Fitting a nanobody to a Limosilactobacillus helicase

A surface that sets aspartates beside histidines and exposed hydrophobic side chains poses an awkward problem: a binder must cover the greasy parts while compensating any charges it strips of water. Such was the site on this target, a DEAD/DEAH box helicase from Limosilactobacillus, and the binder was a 121-residue nanobody.

The target sequence, possibly one domain of the protein: MYQLRDYQQETVDNIYKSIRQGHHSIMVQQPPRTGKTVIMADIARRATAKGNRIIFIVHRQEIVEQVIKTFKNNDVDMNLAQIGMVQTFTRHIDKLKPPAIIFVDEAHHALAETYRRILDGFPKAYKLLFTATPYRLNGKGFTDVADDLITGKSVPWLIKHSFLAPVDYYAPSQIDISKLRTKSTGDFSCLLYTS

The starting nanobody: QVQLQESGGGLVQPGGSLRLSCAASGRTSGAISMSWFRQAPGKEREFVATAKVKSGLTFYADSVQGRFTVSRDNAKNTVYLQMNSLKPEDTAVYYCAIKIYRPSGEFEFYWGQGTQVTVSS

In silico complex, binder last:
Amino acid sequence: MYQLRDYQQETVDNIYKSIRQGHHSIMVQQPPRTGKTVIMADIARRATAKGNRIIFIVHRQEIVEQVIKTFKNNDVDMNLAQIGMVQTFTRHIDKLKPPAIIFVDEAHHALAETYRRILDGFPKAYKLLFTATPYRLNGKGFTDVADDLITGKSVPWLIKHSFLAPVDYYAPSQIDISKLRTKSTGDFSCLLYTS
Amino acid sequence: QVQLQESGGGLVQPGGSLRLSCAASGRTSGAISMSWFRQAPGKEREFVATAKVKSGLTFYADSVQGRFTVSRDNAKNTVYLQMNSLKPEDTAVYYCAIKIYRPSGEFEFYWGQGTQVTVSS
Repeated sequence: MYQLRDYQQETVDNIYKSIRQGHHSIMVQQPPRTGKTVIMADIARRATAKGNRIIFIVHRQEIVEQVIKTFKNNDVDMNLAQIGMVQTFTRHIDKLKPPAIIFVDEAHHALAETYRRILDGFPKAYKLLFTATPYRLNGKGFTDVADDLITGKSVPWLIKHSFLAPVDYYAPSQIDISKLRTKSTGDFSCLLYTS
Repeated sequence: QVQLQESGGGLVQPGGSLRLSCAASGRTSGAISMSWFRQAPGKEREFVATAKVKSGLTFYADSVQGRFTVSRDNAKNTVYLQMNSLKPEDTAVYYCAIKIYRPSGEFEFYWGQGTQVTVSS
């Protein structure tokens, strides 16, 4: 079982705080390679330890096995977890056991009709919608799928604190880091060129 | 830009009932939920119940499930909290809240002034 890094634990804490504030469908935005699946595994472990069922929806088949491995390695009770692609779940929605929590990876897809059918099919379930996309969803329909937004640490912050390598996110010869301007705290879109 | 006015608080015996109401006025366009919270002396404010504007779905804290009912009157921009089978631990200031999503892409959250509910023998 992995211990969460401080910024990951902060995201978990913010999710529970949002739930305590009465939110049931929460969009969680974090940059890629920041361990979103480990965050979801921690929440799933706690939920399944209390006997709660979870559903985890992915968009791509190659991710399913990786999520299963991560969940097993983090002591999620796999008898209470239904992990799969959205197309599989929509074809067999009548056979899904009602969950307490639905996780959506790559949640910029959450407005699509196939995702909406599953989410709306379990209206009492908490929805945790994870995305790396730095742009919020267009205001059109956003509030149909989410009632809160949690933004993680920015890419510059993660590089400064050595959680991400600088080469992963820009070519140094094209970006003068000393001239970058932060537009918003925790927003992935803060990297700007100067010509 | 949004005002909330709670009413209906008071003193009631254990097992009794109260009905709270909260009217919203001002720029309420984009409201996504109207909710009730409560704060007992020396404790943090806690969620009680919410009514979603578009779906009509309602959600409750475990401590009030089955005893409290939240409802809305869309025409009056008003949310109600029917509190039945009241217990001394329900004693608190009850706050109305409204969450609004603006075209700018930002959430706004507004609180009422609160109304006291006291459950005492």

Every structure and outcome here was computed, and none was confirmed by experiment. Residues are numbered sequentially along each chain, without an antibody numbering scheme. Each round made replacements in the parent sequence, meaning the best design up to that point.

Round 1 made K99R in the binder's CDR3 loop. One would expect this variant, compared with the parent sequence, to bind the target more weakly. The lysine had lain against target H23, hydrogen-bonded to it and to the D147 backbone, and formed a salt bridge with D148. Arginine did all the same things, so the contacts did not explain the loss. Lysine stayed.

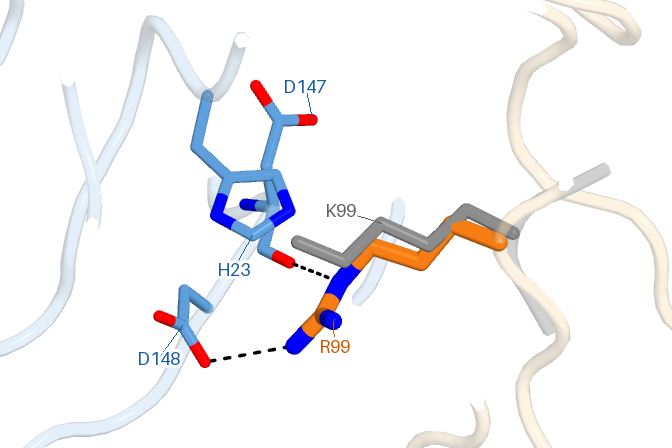
K99R beside target H23, D147 and D148, with the old side chain gray, the new one orange and target residues blue. Here and below, any dashes link polar atoms that lie close in one sampled model; the discussion ignores those that don't recur across predictions.

Round 2 tried Y101L, also in CDR3. This variant was predicted to lose affinity. Tyrosine had covered target G139, F142 and T143, whereas the smaller leucine met L137 and T143. The binder shifted, its P103 gaining a backbone hydrogen bond to target N138 and its F107 trading target D147 for L137. These gains apparently did not repay the loss of the broad ring, and the replacement was dropped.

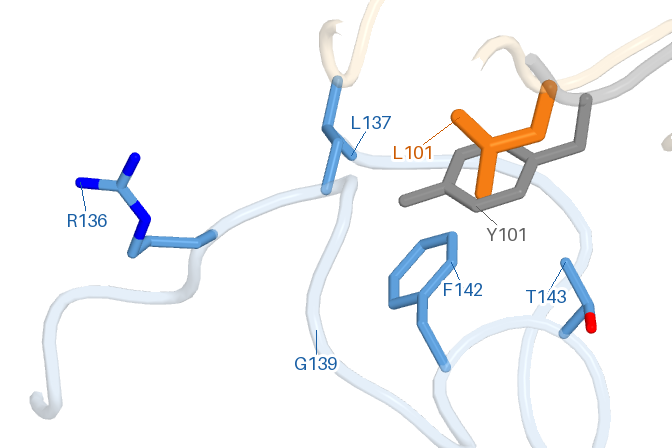
Y101L with target L137, G139, F142 and T143.

Round 3 combined T58R+F59H+K99E. All told, the variant was predicted to bind far more weakly, and it was discarded. In the parent's CDR2, T58 had made a backbone hydrogen bond to target K124, and F59 had rested on H24 and K124. The variant could not be placed reliably. Glutamate at binder position 99 would plausibly repel target D148, although its effect was not isolated.

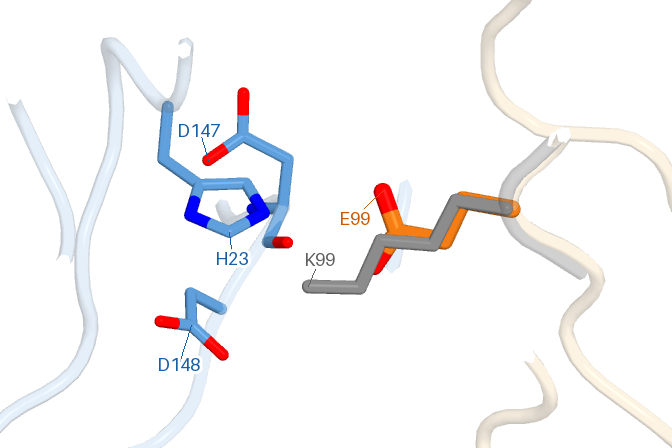
K99E laid onto the parent's pose, near target H23, D147 and D148.

Round 4 tested F107L in CDR3. One would expect this variant to bind much more weakly than the parent sequence. The phenylalanine had lain across target F142, D147 and D148, and with leucine no dependable binding arrangement emerged. The ring seemed important in this sequence background, and it was retained.

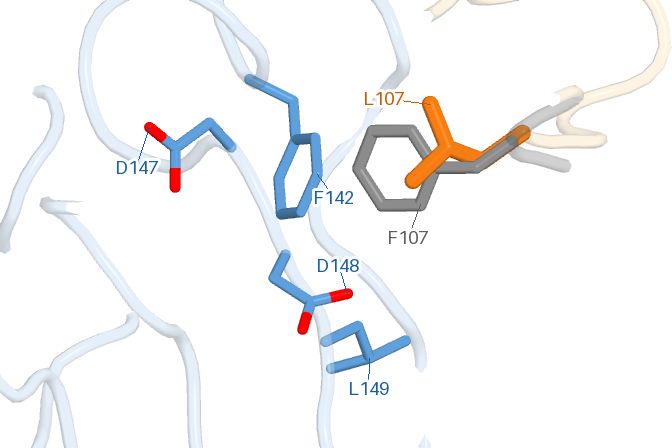
F107L laid onto the parent's pose, near target F142, D147, D148 and L149.

Round 5 made K54R+Y101L+F109Y. This variant gained predicted affinity and became the parent sequence. In CDR2, R54 kept the lysine's salt bridge to target D144 but not its packing. Binder L101 touched target L137 in place of G139, F142 and T143, and Y109 grazed target H23, where phenylalanine had made no lasting contact. As the pose moved, binder K52 gained a hydrogen bond to the target G22 backbone, and F107 left target D147. Since Y101L alone had been unfavorable, one or both of its companions presumably made the difference.

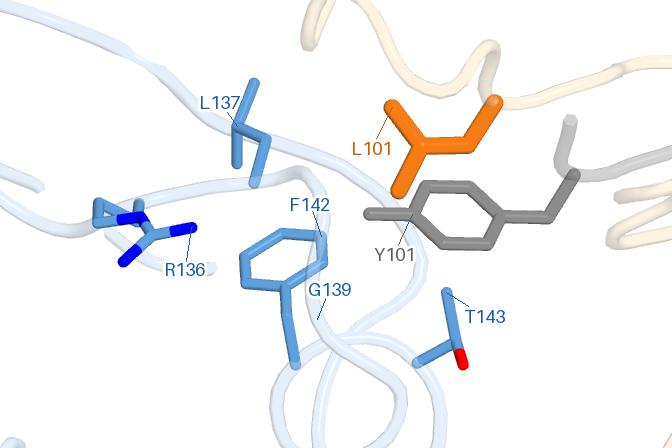
Y101L among target R136, L137, G139, F142 and T143.

Round 6 introduced I32H+P103Q+E106Y. Overall, the variant was modelled as binding far more weakly. In CDR1, I32 had touched target T143 and D147, but histidine reached only D147. Binder Q103 preserved the backbone hydrogen bond to target N138, and Y106 added packing and a hydrogen bond with target R136. Elsewhere in the binder, K99 lost its salt bridge to target D148, K52 its bond to G22, and F107 its contact with F142. Those losses may have outweighed the new contact, and the parent stood.

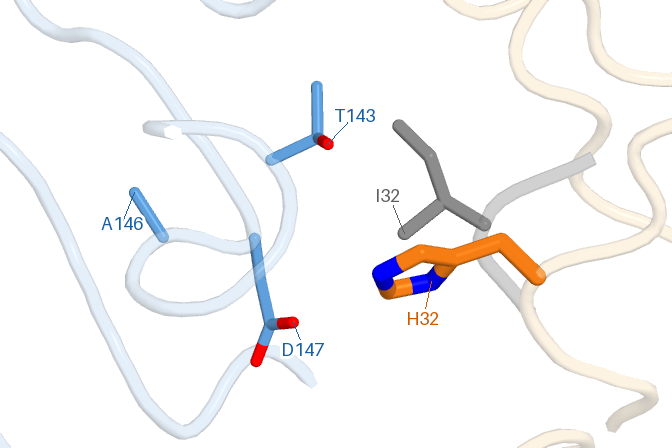
I32H with target T143, A146 and D147.

Round 7 changed CDR3 with L101T+S104T+E106I. One would expect much weaker binding from this variant than from the parent sequence. The shorter, more polar T101 sat on target T143 instead of L137, while binder positions 104 and 106 still had no stable partner. The binder shifted, bringing K99 and F107 against target D147 but pulling I32 off it and breaking the bond from K52 to target G22. Giving up leucine's hydrophobic contact may have contributed. Nothing was kept.

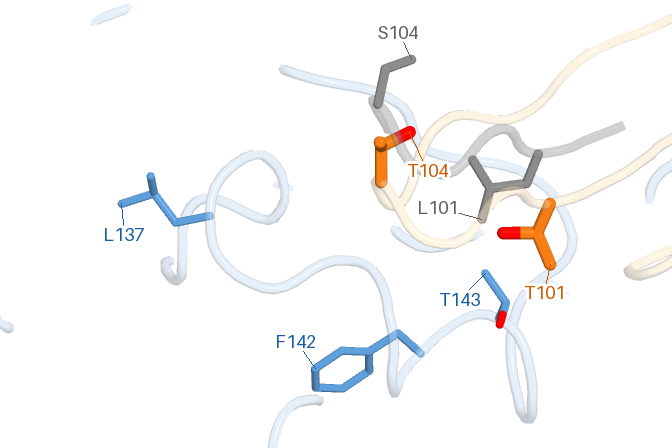
L101T and S104T with target L137, F142 and T143.

Round 8 tried K52D+F59Y+R102S. The variant suffered a large loss of predicted affinity and was set aside. Binder K52 had formed a salt bridge with target D147, F59 had lain on target H24 and K124, and R102 had had no regular partner. No trustworthy pose was found for the variant. Repulsion between the new aspartate and target D147 was a reasonable but unproven explanation.

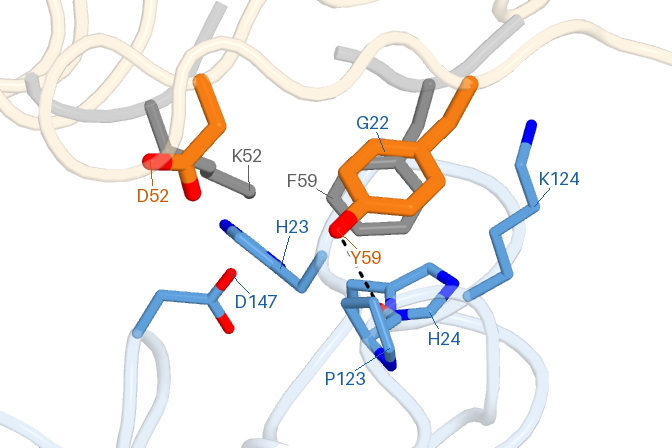
F59Y and K52D with target G22, H24, K124 and D147.

Round 9 altered CDR2 with T50G+L57R+F59E. All told, this variant was expected to bind far more weakly, and the parent remained. Binder T50 had only brushed target G22, but L57 had rested on target P123, beside the patch covered by binder F59. The new complex was too uncertain to read. Putting charges in place of hydrophobic side chains may have spoiled that packing.

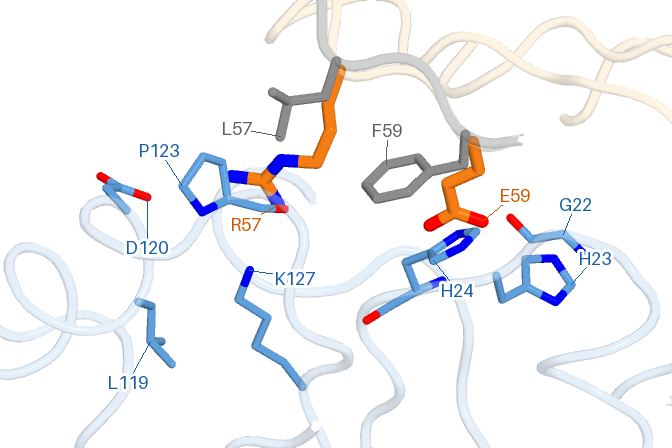
F59E and L57R laid onto the parent's pose, near target H24, D120, P123 and K127.

Round 10 applied K99R to the current parent sequence. One would expect the variant to bind more weakly than that parent. Arginine kept the lysine's bonds to target H23, D147 and D148 and added packing on H23. Binder Y109 gained a hydrogen bond to the target Q21 backbone, but I32 came off target T143 and D147, and F107 exchanged target F142 for D147. In this background the longer side chain may have unsettled nearby packing, and it was not kept.

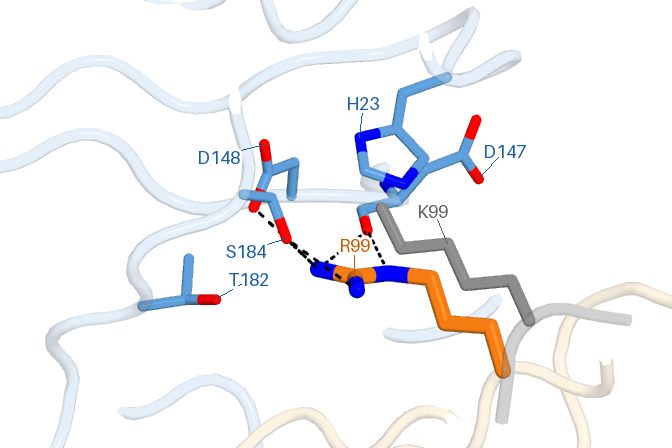
K99R with target H23, D147 and D148.

Round 11 combined K52R+R54K+L101D. The variant lost affinity in the prediction and was dropped. Binder R52 and K54 maintained the salt bridges to target D147 and D144, respectively, though R52 lacked the bond to the G22 backbone. Binder D101 gave up target L137 and scarcely reached T143, while the shifted pose brought F107 onto target L149. A carboxylate is a poor partner for a leucine, which may account for part of the loss.

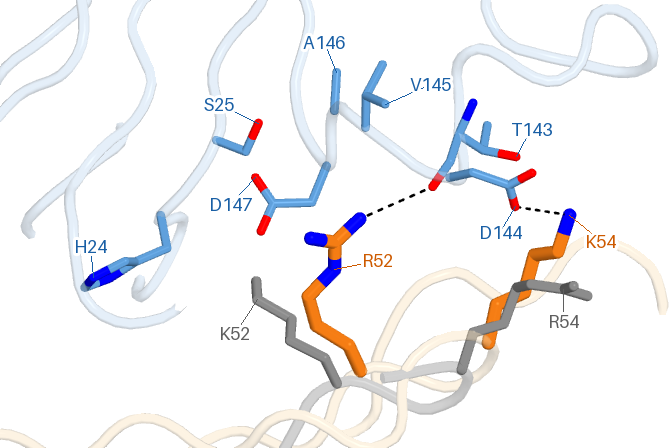
K52R and R54K with target H24, T143, D144 and D147.

Round 12 made T58V+F59A+L101M. On balance, the variant was predicted to bind much more weakly, so the parent was unchanged. The original residues had engaged target K124, H24 and L137, and their successors could not be located with confidence. Alanine would remove most of the packing surface at binder position 59, but the other replacements could also have mattered.

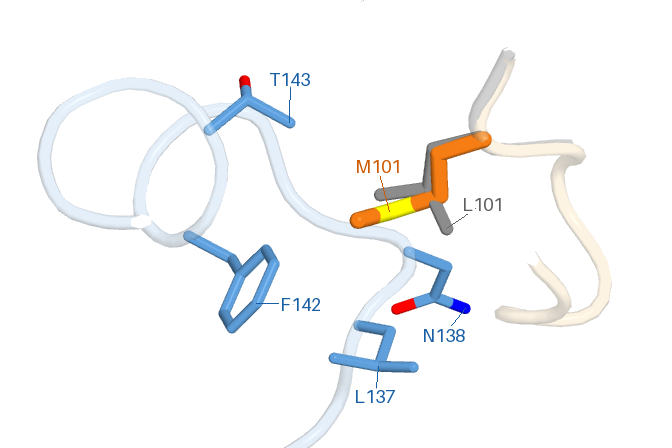
L101M laid onto the parent's pose, near target L137, N138, F142 and T143.

Round 13 tested F59Y+K99S+P103H. One would expect this variant to bind far more weakly than the parent sequence, which was retained. Binder F59 had covered target H24 and K124, P103 had bonded through backbone to target N138, and K99 had linked target H23, D147 and D148. No reliable arrangement emerged. A short, neutral serine cannot supply the salt bridge, making it one plausible cause.

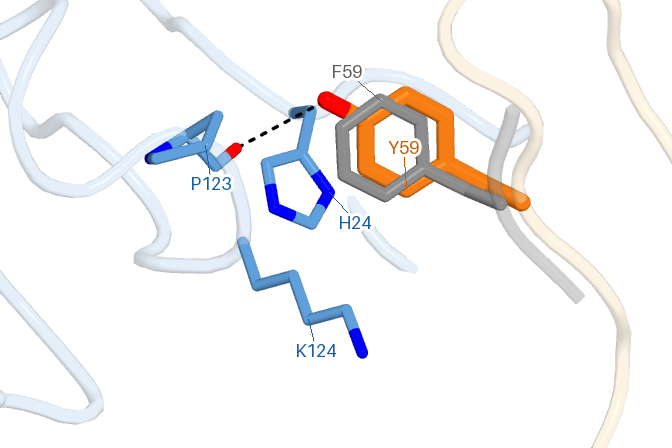
F59Y with target H24, P123 and K124.

Round 14 made S33L in CDR1. This variant was predicted to gain affinity and became the parent sequence. Serine had made no consistent contact, whereas leucine reached target D147 and lay against it. The pose adjusted, costing binder K52 its bond to target G22 and F107 its contact with target F142. The benefit belonged to this single replacement and probably came from filling space: even an aspartate offers carbon and backbone surface to pack against.

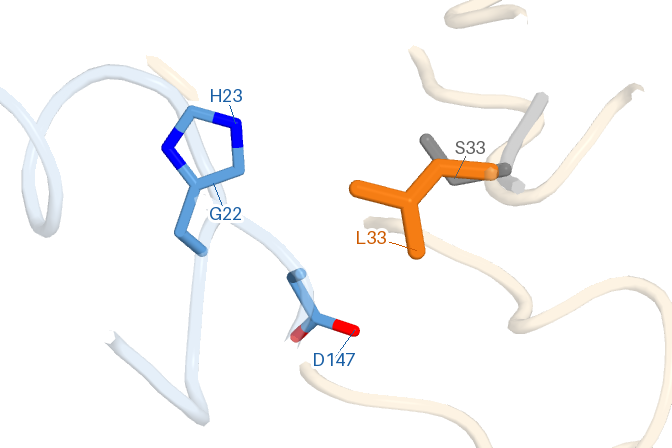
S33L with target G22, H23 and D147.

Round 15 combined S55N+K99R+F107L. All told, the variant was predicted to bind more strongly, and it became the parent sequence. Binder N55, like the serine before it, had no stable contact. R99 held the target D147 backbone and D148, and lay on H23 without the lysine's hydrogen bond to it. L107 kept target L137 and D148 and added F142. In the shifted pose, binder R54 exchanged its salt bridge with target D144 for packing and a bond to that residue's backbone, and I32 left target D147. K99R and F107L had each been unfavorable alone in earlier parents, so their value apparently depended on each other or on the surrounding replacements.

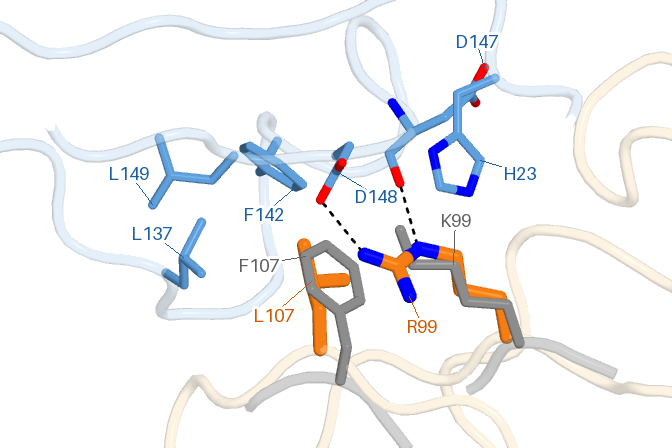
F107L and K99R with target H23, L137, F142, D147 and D148.

Round 16 tried Y109W in CDR3. One would expect this variant to bind more weakly than the parent sequence. By now the tyrosine both packed against target H23 and hydrogen-bonded to it. Tryptophan preserved only the packing, and binder R99 lost its bond to the target D147 backbone. The smaller ring with its hydroxyl seemed the better fit, and tyrosine stayed.

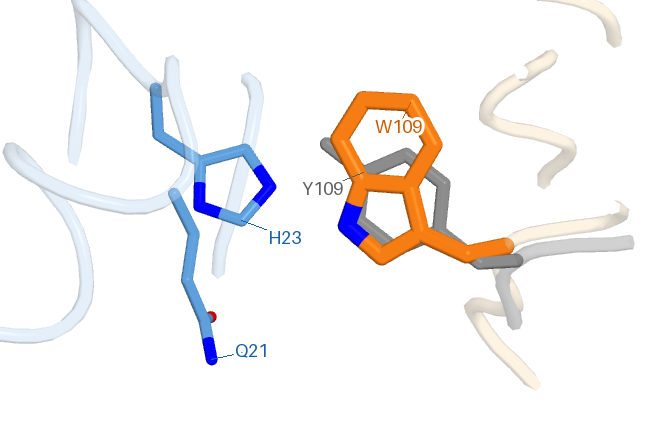
Y109W with target Q21 and H23.

Round 17 made S104D in CDR3. The variant roughly kept its predicted affinity. Neither serine nor aspartate touched the target persistently, which probably explained why the added charge mattered so little. The replacement was not carried forward.

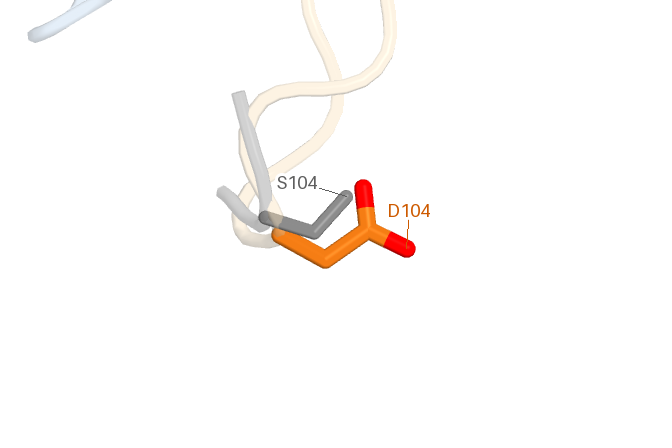
S104D, with no target residue near enough to be drawn.

Round 18 introduced R99P+L107I+Y109R. Overall, this variant was computed to bind far more weakly, and it was discarded. Proline lost the arginine's bonds to target D147 and D148 and only skimmed H23, while I107 no longer reached target F142. Binder R109 bonded to target H23 and took over the salt bridge to D148, but the pose moved, separating binder I32, L33 and F47 from target T143, D147 and Q21, respectively. Supplying the charge from another position was apparently not enough.

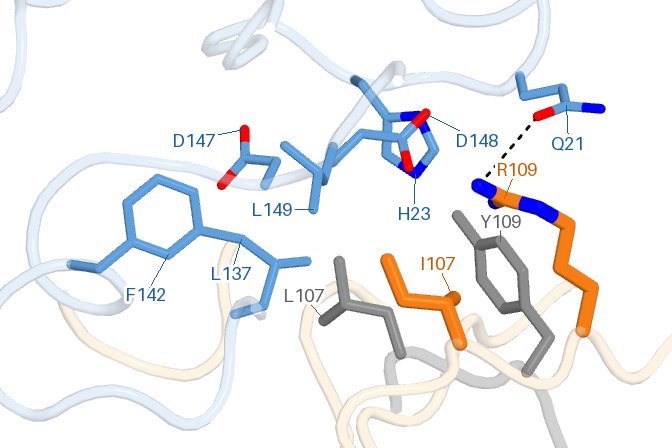
L107I and Y109R with target Q21, H23, L137, F142 and D148.

The best design came from round 15 and carried S33L+K54R+S55N+K99R+Y101L+F107L+F109Y. Its interface was modelled with confidence, and it was predicted to bind far more strongly than the starting nanobody.

The final sequence: QVQLQESGGGLVQPGGSLRLSCAASGRTSGAILMSWFRQAPGKEREFVATAKVRNGLTFYADSVQGRFTVSRDNAKNTVYLQMNSLKPEDTAVYYCAIRILRPSGELEYYWGQGTQVTVSS

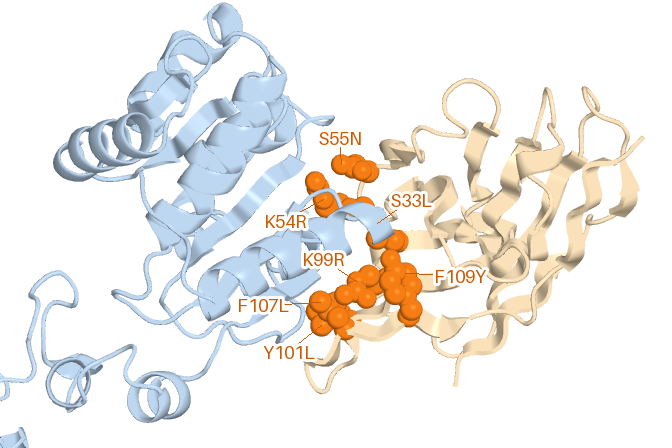
The final complex, with the target pale blue, the binder pale orange and side chains that differ from the start as orange spheres.

Against this target, the predictions favored positive side chains facing the aspartates: binder K52 at target D147, and lysine or arginine at binder position 99, depending on its neighbors, at target D148. Binder R54 ended up bonded to the target D144 backbone and paired with D120, despite the like charge of target R116 nearby.

Around those charges, the predictions favored hydrophobic packing. Binder L33 covered target D147, I32 met target T143, and L101 and L107 lay on the target's L137 patch, though those leucines were accepted only in combinations. Tyrosine was preferred to tryptophan at binder position 109, facing target H23. The rest of the interface was inherited, with framework F37 and F47 on target Q21, and binder L57, T58 and F59 along target P123, K124 and H24.

The predictions disfavored variants that removed or reversed the charge at binder positions 52 or 99, put a small polar or acidic residue at 101, or replaced F59. Each of those changes came with others, so the warnings apply most firmly to the combinations tried.